# Side-chain replacements in a minibinder against lipoate-protein ligase

Target, lipoate-protein ligase from the TACK group (possibly a single domain): MRTEGQHKARKGLIKVSVDEEGGIIQKAVISGDFFLYPEDSLWFLEKELVGMKLIREELLAKVNDFYKEMGIFSPGVTPEDFVEALLKAA

Starting minibinder, 87 residues: MSKEIKKLAELAKEKMGNLVEVEAMEEVAAISKGELVIAVILEPNYYNIKVIGENYVEFKIPLKDGKEAEEKVDEIVEKAKKIVEAQ

Here is the predicted structure of the unmutated complex.
């Protein structure tokens, strides 16, 4: 089942398309109007989300790990903003 | 934090302080006002400057060496100031 959502962060708009089955992410596409550095790291997050349950605490832990592992710099955009966009898409 | 990005952030705060937010980490700085974000990325051979607002604009300032990277900081901050003022 494919659904879409968007979430307004303080300095940008996050758009998410989620294809899920039984509450398990099969595919996630993240787009929108925001700055995130390194730029090519977002692809890695999309891949890391596959197989995860649409549960706030689990998603937040994953995105926080992504931020730490990749050294993410995203002015006005937080891990919580991505989680809100993901949950709104579900 | 690189010394060039540190100098850039400090000068941006000095020149634009109460009009913008200035954030920096390692090789990247951001100067922002409302939804406008001006990201300055220091790469080995250029600054990569991204302006994210109503439109997206990207441009590069080539660099010969680290001395030139530091010398270009004033120019970059002045350009960012003009962009912010044009809002």
């Amino acid at each position: 089942m494919r659904t879409e959502g968007q979430h307004k962060a303080r300095k940008g708009l996050i758009k998410v398309s989620v294809d899920e089955e039984g509450g398990i992410i099969q595919k996630a596409v993240i787009s929108g109007d925001f700055f995130l550095y390194p730029e090519d790291s977002l692809w890695f997050l999309e891949k890391e989300l596959v197989g995860m349950k649409l549960i706030r605490e689990e998603l937040l832990a994953k995105v926080n790990d992504f931020y730490k592992e990749m050294g993410i710099f995203s002015p006005g955009v937080t891990p919580e903003d991505f989680v809100e966009a993901l949950l709104k898409a579900a | 934090m690189s010394k060039e990005i540190k100098k850039l952030a400090e000068l941006a705060k000095e020149k634009m302080g109460n009009l913008v937010e200035v954030e920096a980490m390692e090789e990247v700085a951001a100067i922002s006002k409302g939804e406008l974000v001006i990201a300055v990325i220091l790469e080995p051979n250029y600054y990569n400057i991204k302006v994210i607002g109503e439109n997206y604009v990207e441009f590069k300032i080539p660099l010969k060496d680290g001395k030139e990277a530091e010398e270009k900081v004033d120019e970059i901050v002045e350009k960012a100031k003009k962009i912010v003022e044009a809002q």

The site lay mostly on target loops, with a hydrophobic patch (F34, F35, Y37, F73 and P75) accompanied by basic K8, R10 and K11 and acidic E39. The binder met it mainly through four strands. All structures and binding effects here were predicted by computation, so experiments might show something different. Each trial modified the running best, initially the starting design, and was compared with it.

## Trial 1

E23W replaced a glutamate in binder strand 1 that lay against target F73 and P75. The predicted effect was much weaker binding. The variant could not be placed reliably on the target, leaving the cause unclear.

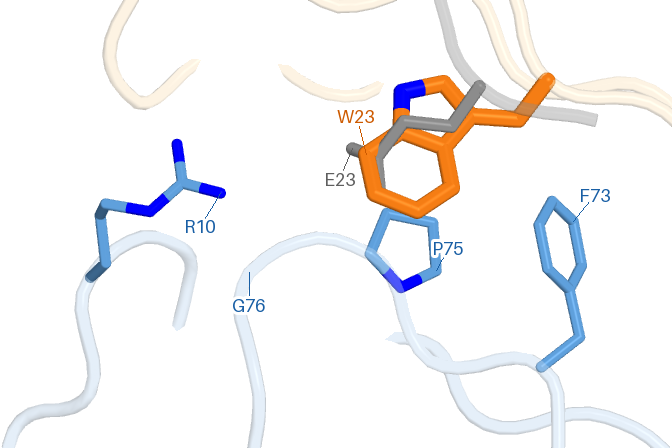
E23W is shown with the old side chain in gray, the new one in orange, and target R10, F73, P75 and G76 in blue. These views use one predicted model apiece and draw its polar contacts as dashes; the discussion ignores those that don't recur across predictions.

## Trial 2

E23W was paired with I52M in strand 4, where the isoleucine had touched target F34 and F35. With both in the binder, predicted affinity rose, and the pair was carried forward.

Binder W23 rested on target F73 and P75, and binder M52 on F35. Binder E27 gained a hydrogen bond to target Y37, while binder K50 lost its packing against target E39 but kept their salt bridge. Only I52M distinguished this variant from trial 1, so the flexible methionine may have allowed a fit that accommodated tryptophan.

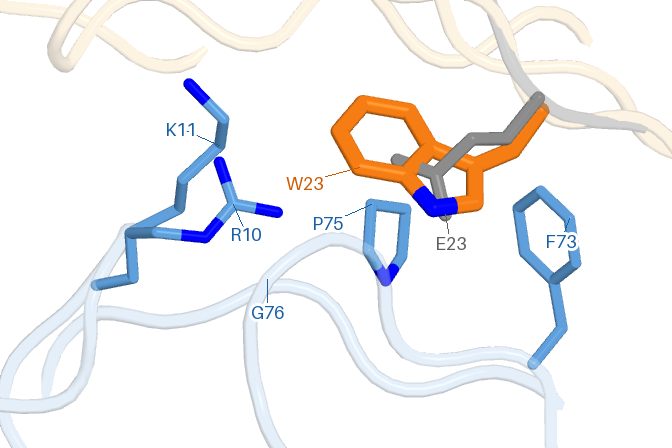
E23W is shown with target R10, K11, F73 and P75.

## Trial 3

E21Q neutralized a strand 1 glutamate that formed salt bridges with target R10 and K11. The variant was predicted to be a far poorer binder than the running best. No dependable binding arrangement emerged. Because glutamine is similar in size to glutamate, the lost charge was the likely cause.

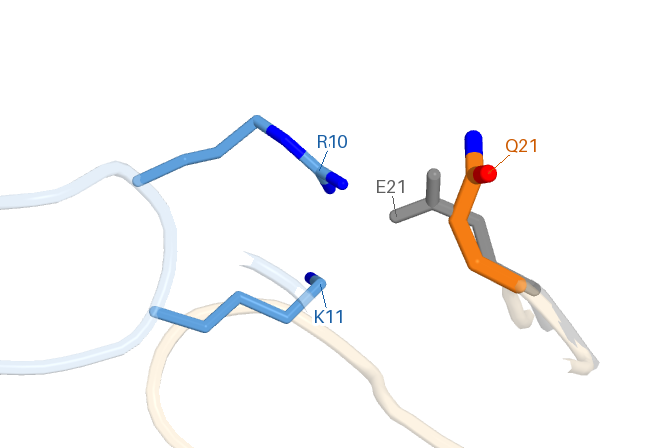
E21Q is shown with target R10 and K11.

## Trial 4

M25P replaced a strand 1 methionine that touched target F73. Following the replacement, modelled binding was greatly reduced. The binder's position became uncertain, possibly because proline, with its constrained backbone and missing amide hydrogen, distorted the strand.

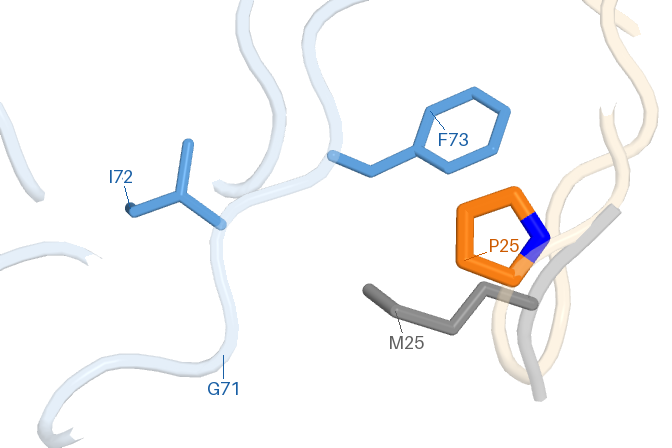
M25P is overlaid on the earlier design's pose, with target G71, I72 and F73.

## Trial 5

E21F removed the glutamate paired with target R10 and K11, while A39G removed a strand 3 methyl group touching target F35. Together they seemed to diminish predicted affinity sharply. The interface was unresolved. Loss of charge would agree with trial 3, although this trial did not separate the replacements.

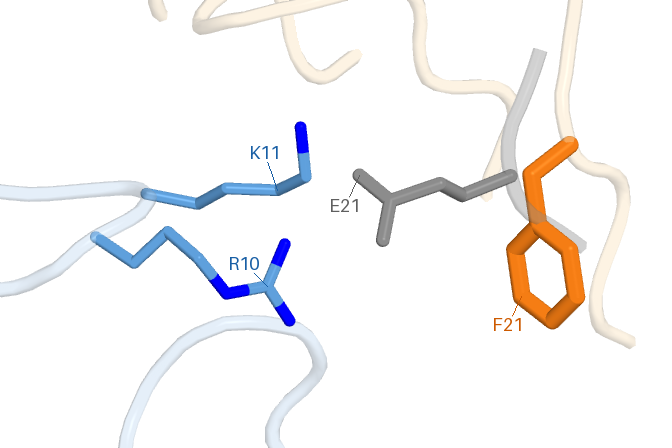
E21F is shown with target R10 and K11.

## Trial 6

K50E reversed the charge of the strand 4 lysine that formed a salt bridge with target E39. The expected effect was far weaker binding. No reliable complex was obtained, plausibly because an attractive pair had become two mutually repelling carboxylates.

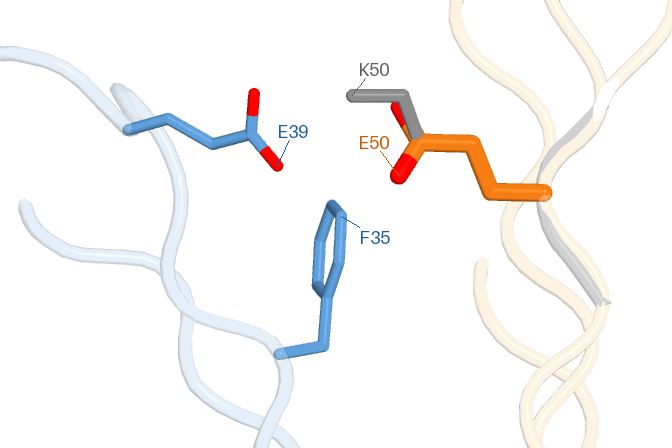
K50E is overlaid on the earlier design's pose, with target F35 and E39.

## Trial 7

W23F shrank the aromatic side chain on target F73 and P75, and E35Q neutralized a binder loop glutamate paired with target K8. When both were introduced, computed affinity fell steeply. The new contacts could not be assigned. A smaller packing surface, the lost salt bridge or both could have been responsible.

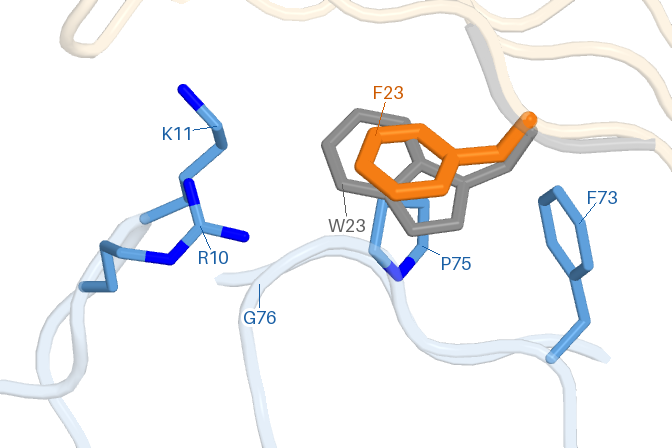
W23F is overlaid on the earlier design's pose, with target K11, F73 and P75.

## Trial 8

A30M lengthened a strand 2 alanine that sat against target F73 and P75. The prediction was a much poorer binder than the running best. The variant had no well-defined placement, suggesting too little room for methionine beside those rings.

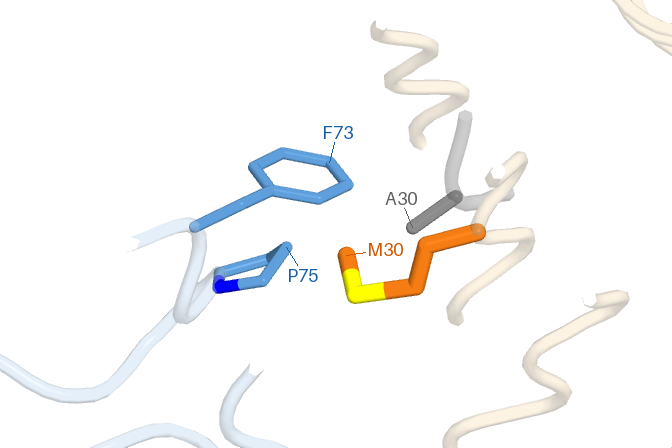
A30M is shown with target F73 and P75.

## Trial 9

W23E restored glutamate where tryptophan had covered target F73 and P75, and M25F replaced the methionine touching F73. After these replacements, predicted binding was strongly reduced.

Both new residues touched F73, but binder position 23 no longer reached P75, and binder S32 lost its hydrogen bond to target K11. These losses may explain the decline, though neither replacement was tested alone.

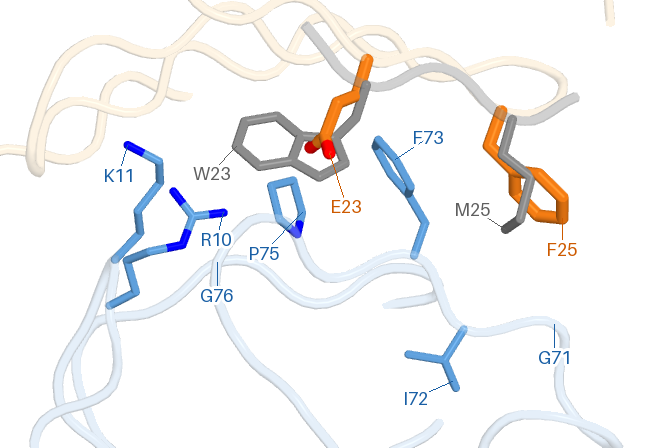
W23E and M25F are shown with target K11, G71, F73 and P75.

## Trial 10

A39G, this time alone, removed the strand 3 methyl group resting on target F35. It appeared to enhance modelled affinity and was carried forward.

The glycine only grazed F35, but binder V37 now reached that ring, and binder M52 gained contact with target F34. Removing the methyl group probably let neighboring side chains settle closer. This also pointed to E21F as the main liability in trial 5.

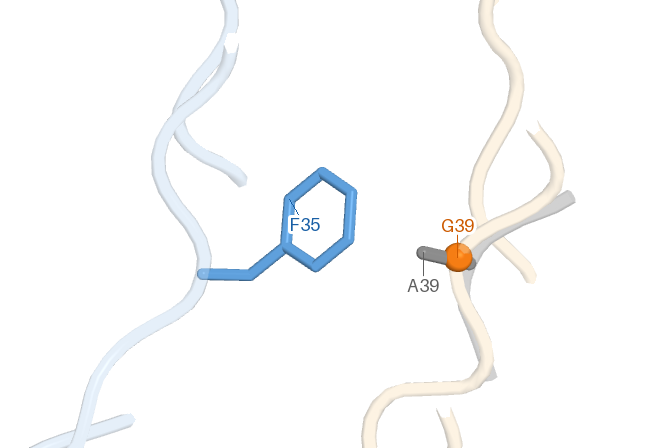
A39G is shown with target F35.

## Trial 11

I41L replaced a strand 3 isoleucine lying against target F35 and Y37. The computed effect was much weaker binding. No trustworthy interface remained to inspect. Since the residues are isomers, shape probably mattered: isoleucine branches nearer the backbone, which favors strands and may have suited these rings.

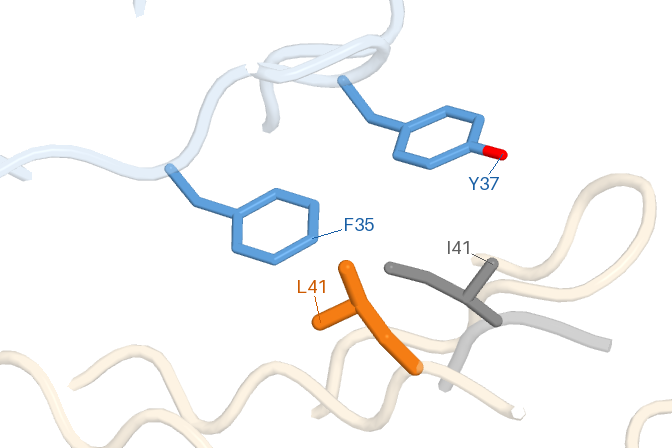
I41L is shown with target F35 and Y37.

## Trial 12

M25Q put a polar amide in place of the strand 1 methionine on target F73. With this replacement, predicted affinity rose, and the variant became the running best.

Binder Q25 still lay against F73 and added a hydrogen bond to the backbone of target G71. Glutamine likely offered similar reach to methionine while also satisfying a polar group on the target loop.

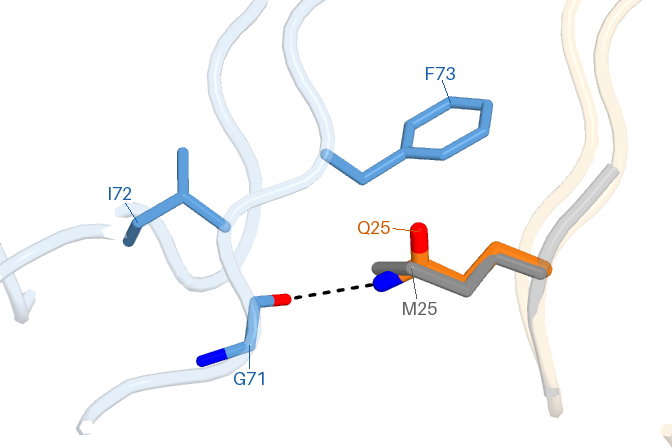
M25Q is shown with target G71, I72 and F73.

## Trial 13

E27N shortened and neutralized a binder loop glutamate that leaned on target Y37 and hydrogen-bonded to it. The variant was predicted to be about on par with the running best and was not kept. Asparagine preserved the hydrogen bond without the packing, suggesting that charge and length mattered little here.

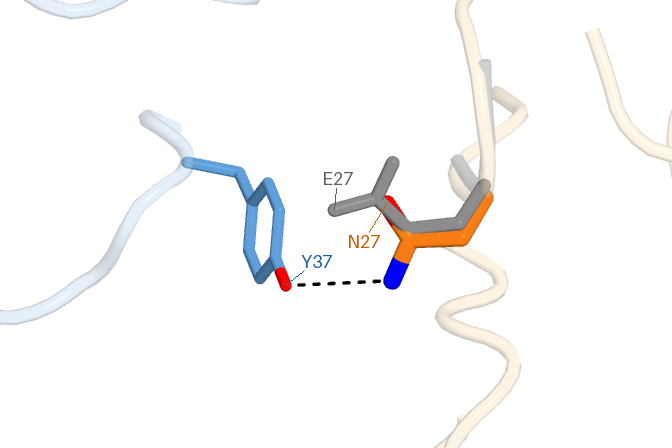
E27N is shown with target Y37.

## Trial 14

A30L enlarged the strand 2 alanine facing target F73 and P75. In the model, it seemed to diminish affinity severely. The binding geometry was uncertain. As with methionine, crowding probably outweighed any benefit from extra hydrophobic surface.

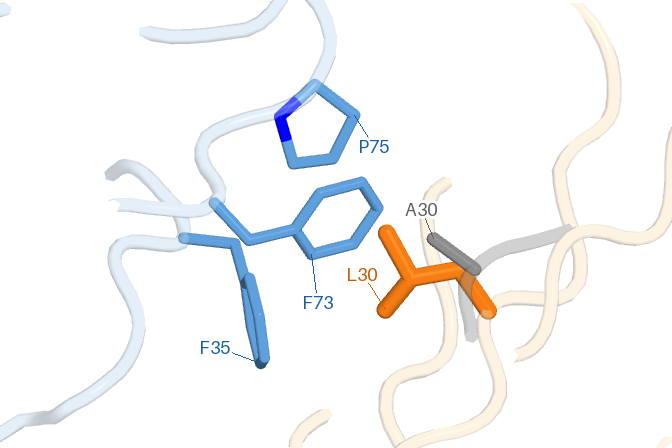
A30L is shown with target F35, F73 and P75.

## Trial 15

W23Y replaced the tryptophan that now touched target K11, F73 and P75, and G39K replaced the glycine skimming target F35. The predicted result was far weaker binding. No clear complex emerged. A long, charged lysine would plausibly fit badly where removing a methyl group had helped, but the tyrosine may also have contributed.

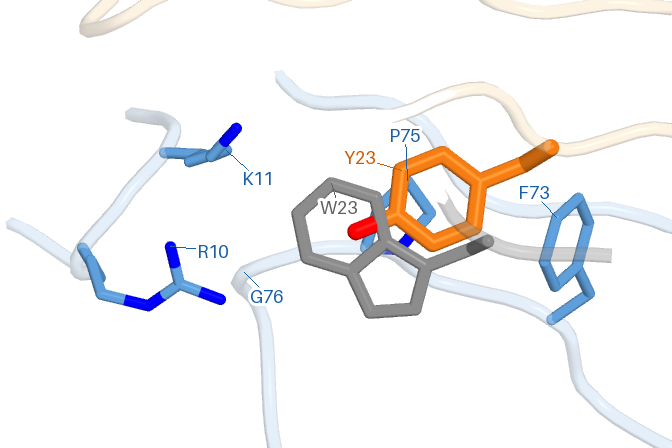
W23Y is shown with target K11, F73 and P75.

## Trial 16

E21S removed the charge paired with target R10 and K11, and S32T added a methyl group to a strand 2 serine that touched and hydrogen-bonded to K11. With both in place, expected affinity fell sharply. The contacts could not be determined. Losing binder E21 was again a plausible cause, leaving threonine's own effect unknown.

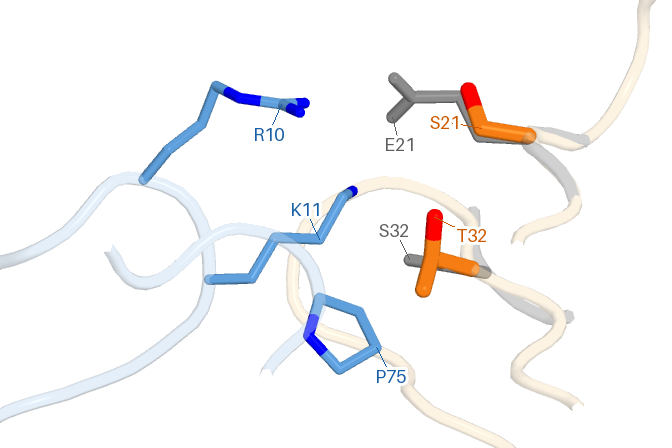
S32T and E21S are overlaid on the earlier design's pose, with target R10, K11 and P75.

## Trial 17

Q25N shortened the glutamine that reached target F73 and the G71 backbone, while G39A restored alanine where glycine had brushed target F35. The variant was computed to be a far poorer binder than the running best. Its placement was unreliable. Asparagine may have fallen short of G71, and alanine may have undone the closer packing, but their effects were not separated.

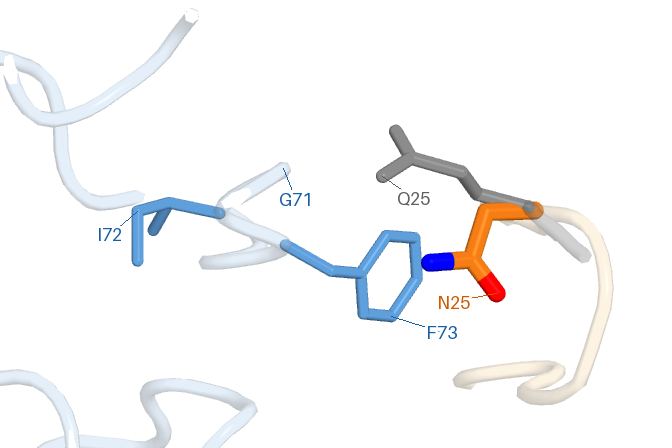
Q25N is shown with target G71, I72 and F73.

## Trial 18

E35P replaced the binder loop glutamate that formed a salt bridge with target K8. Following this replacement, predicted binding was reduced. Proline made no persistent contact with the target, so the missing salt bridge was a likely cause, perhaps along with a stiffer loop.

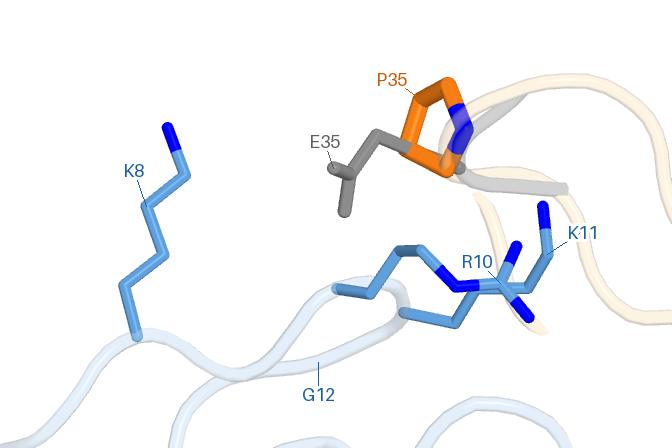
E35P is shown with target K8, R10, K11 and G12.

## The resulting design and the target's preferences

The best design came from trial 12 and carried E23W, M25Q, A39G and I52M. It was predicted to bind far better than the starting design, through a confidently modelled interface.

Final sequence: MSKEIKKLAELAKEKMGNLVEVWAQEEVAAISKGELVIGVILEPNYYNIKVMGENYVEFKIPLKDGKEAEEKVDEIVEKAKKIVEAQ

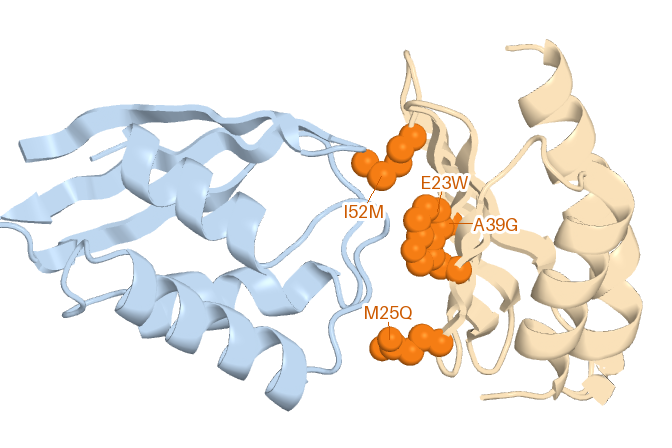
The whole final complex is shown with the target in pale blue, the binder in pale orange, and side chains that differ from the start as orange spheres.

The predictions favored a closely fitted surface over the target's hydrophobic patch. Against target F73 and P75, this meant a large tryptophan at binder position 23, favored only alongside M52, and a small alanine at 30. Around target F35, it meant glycine at 39, isoleucine at 41 and methionine at 52. Binder V28 and V37 also packed there but were never varied.

Among polar contacts, the predictions favored complementary charges: binder E21 for target R10 and K11, binder E35 for target K8, and binder K50 for target E39. Glutamine at binder position 25 combined packing with a hydrogen bond to the target backbone, and either glutamate or asparagine at 27 could bond to target Y37. Binder S32 and the G34 backbone hydrogen-bonded to target K11, although their contributions were not isolated.

The predictions argued against removing or reversing the paired charges, enlarging position 30, exchanging isoleucine for leucine at 41, and placing proline at 25 or 35. Smaller aromatics at 23, asparagine at 25 and lysine at 39 also fared poorly, but were tested only alongside other replacements.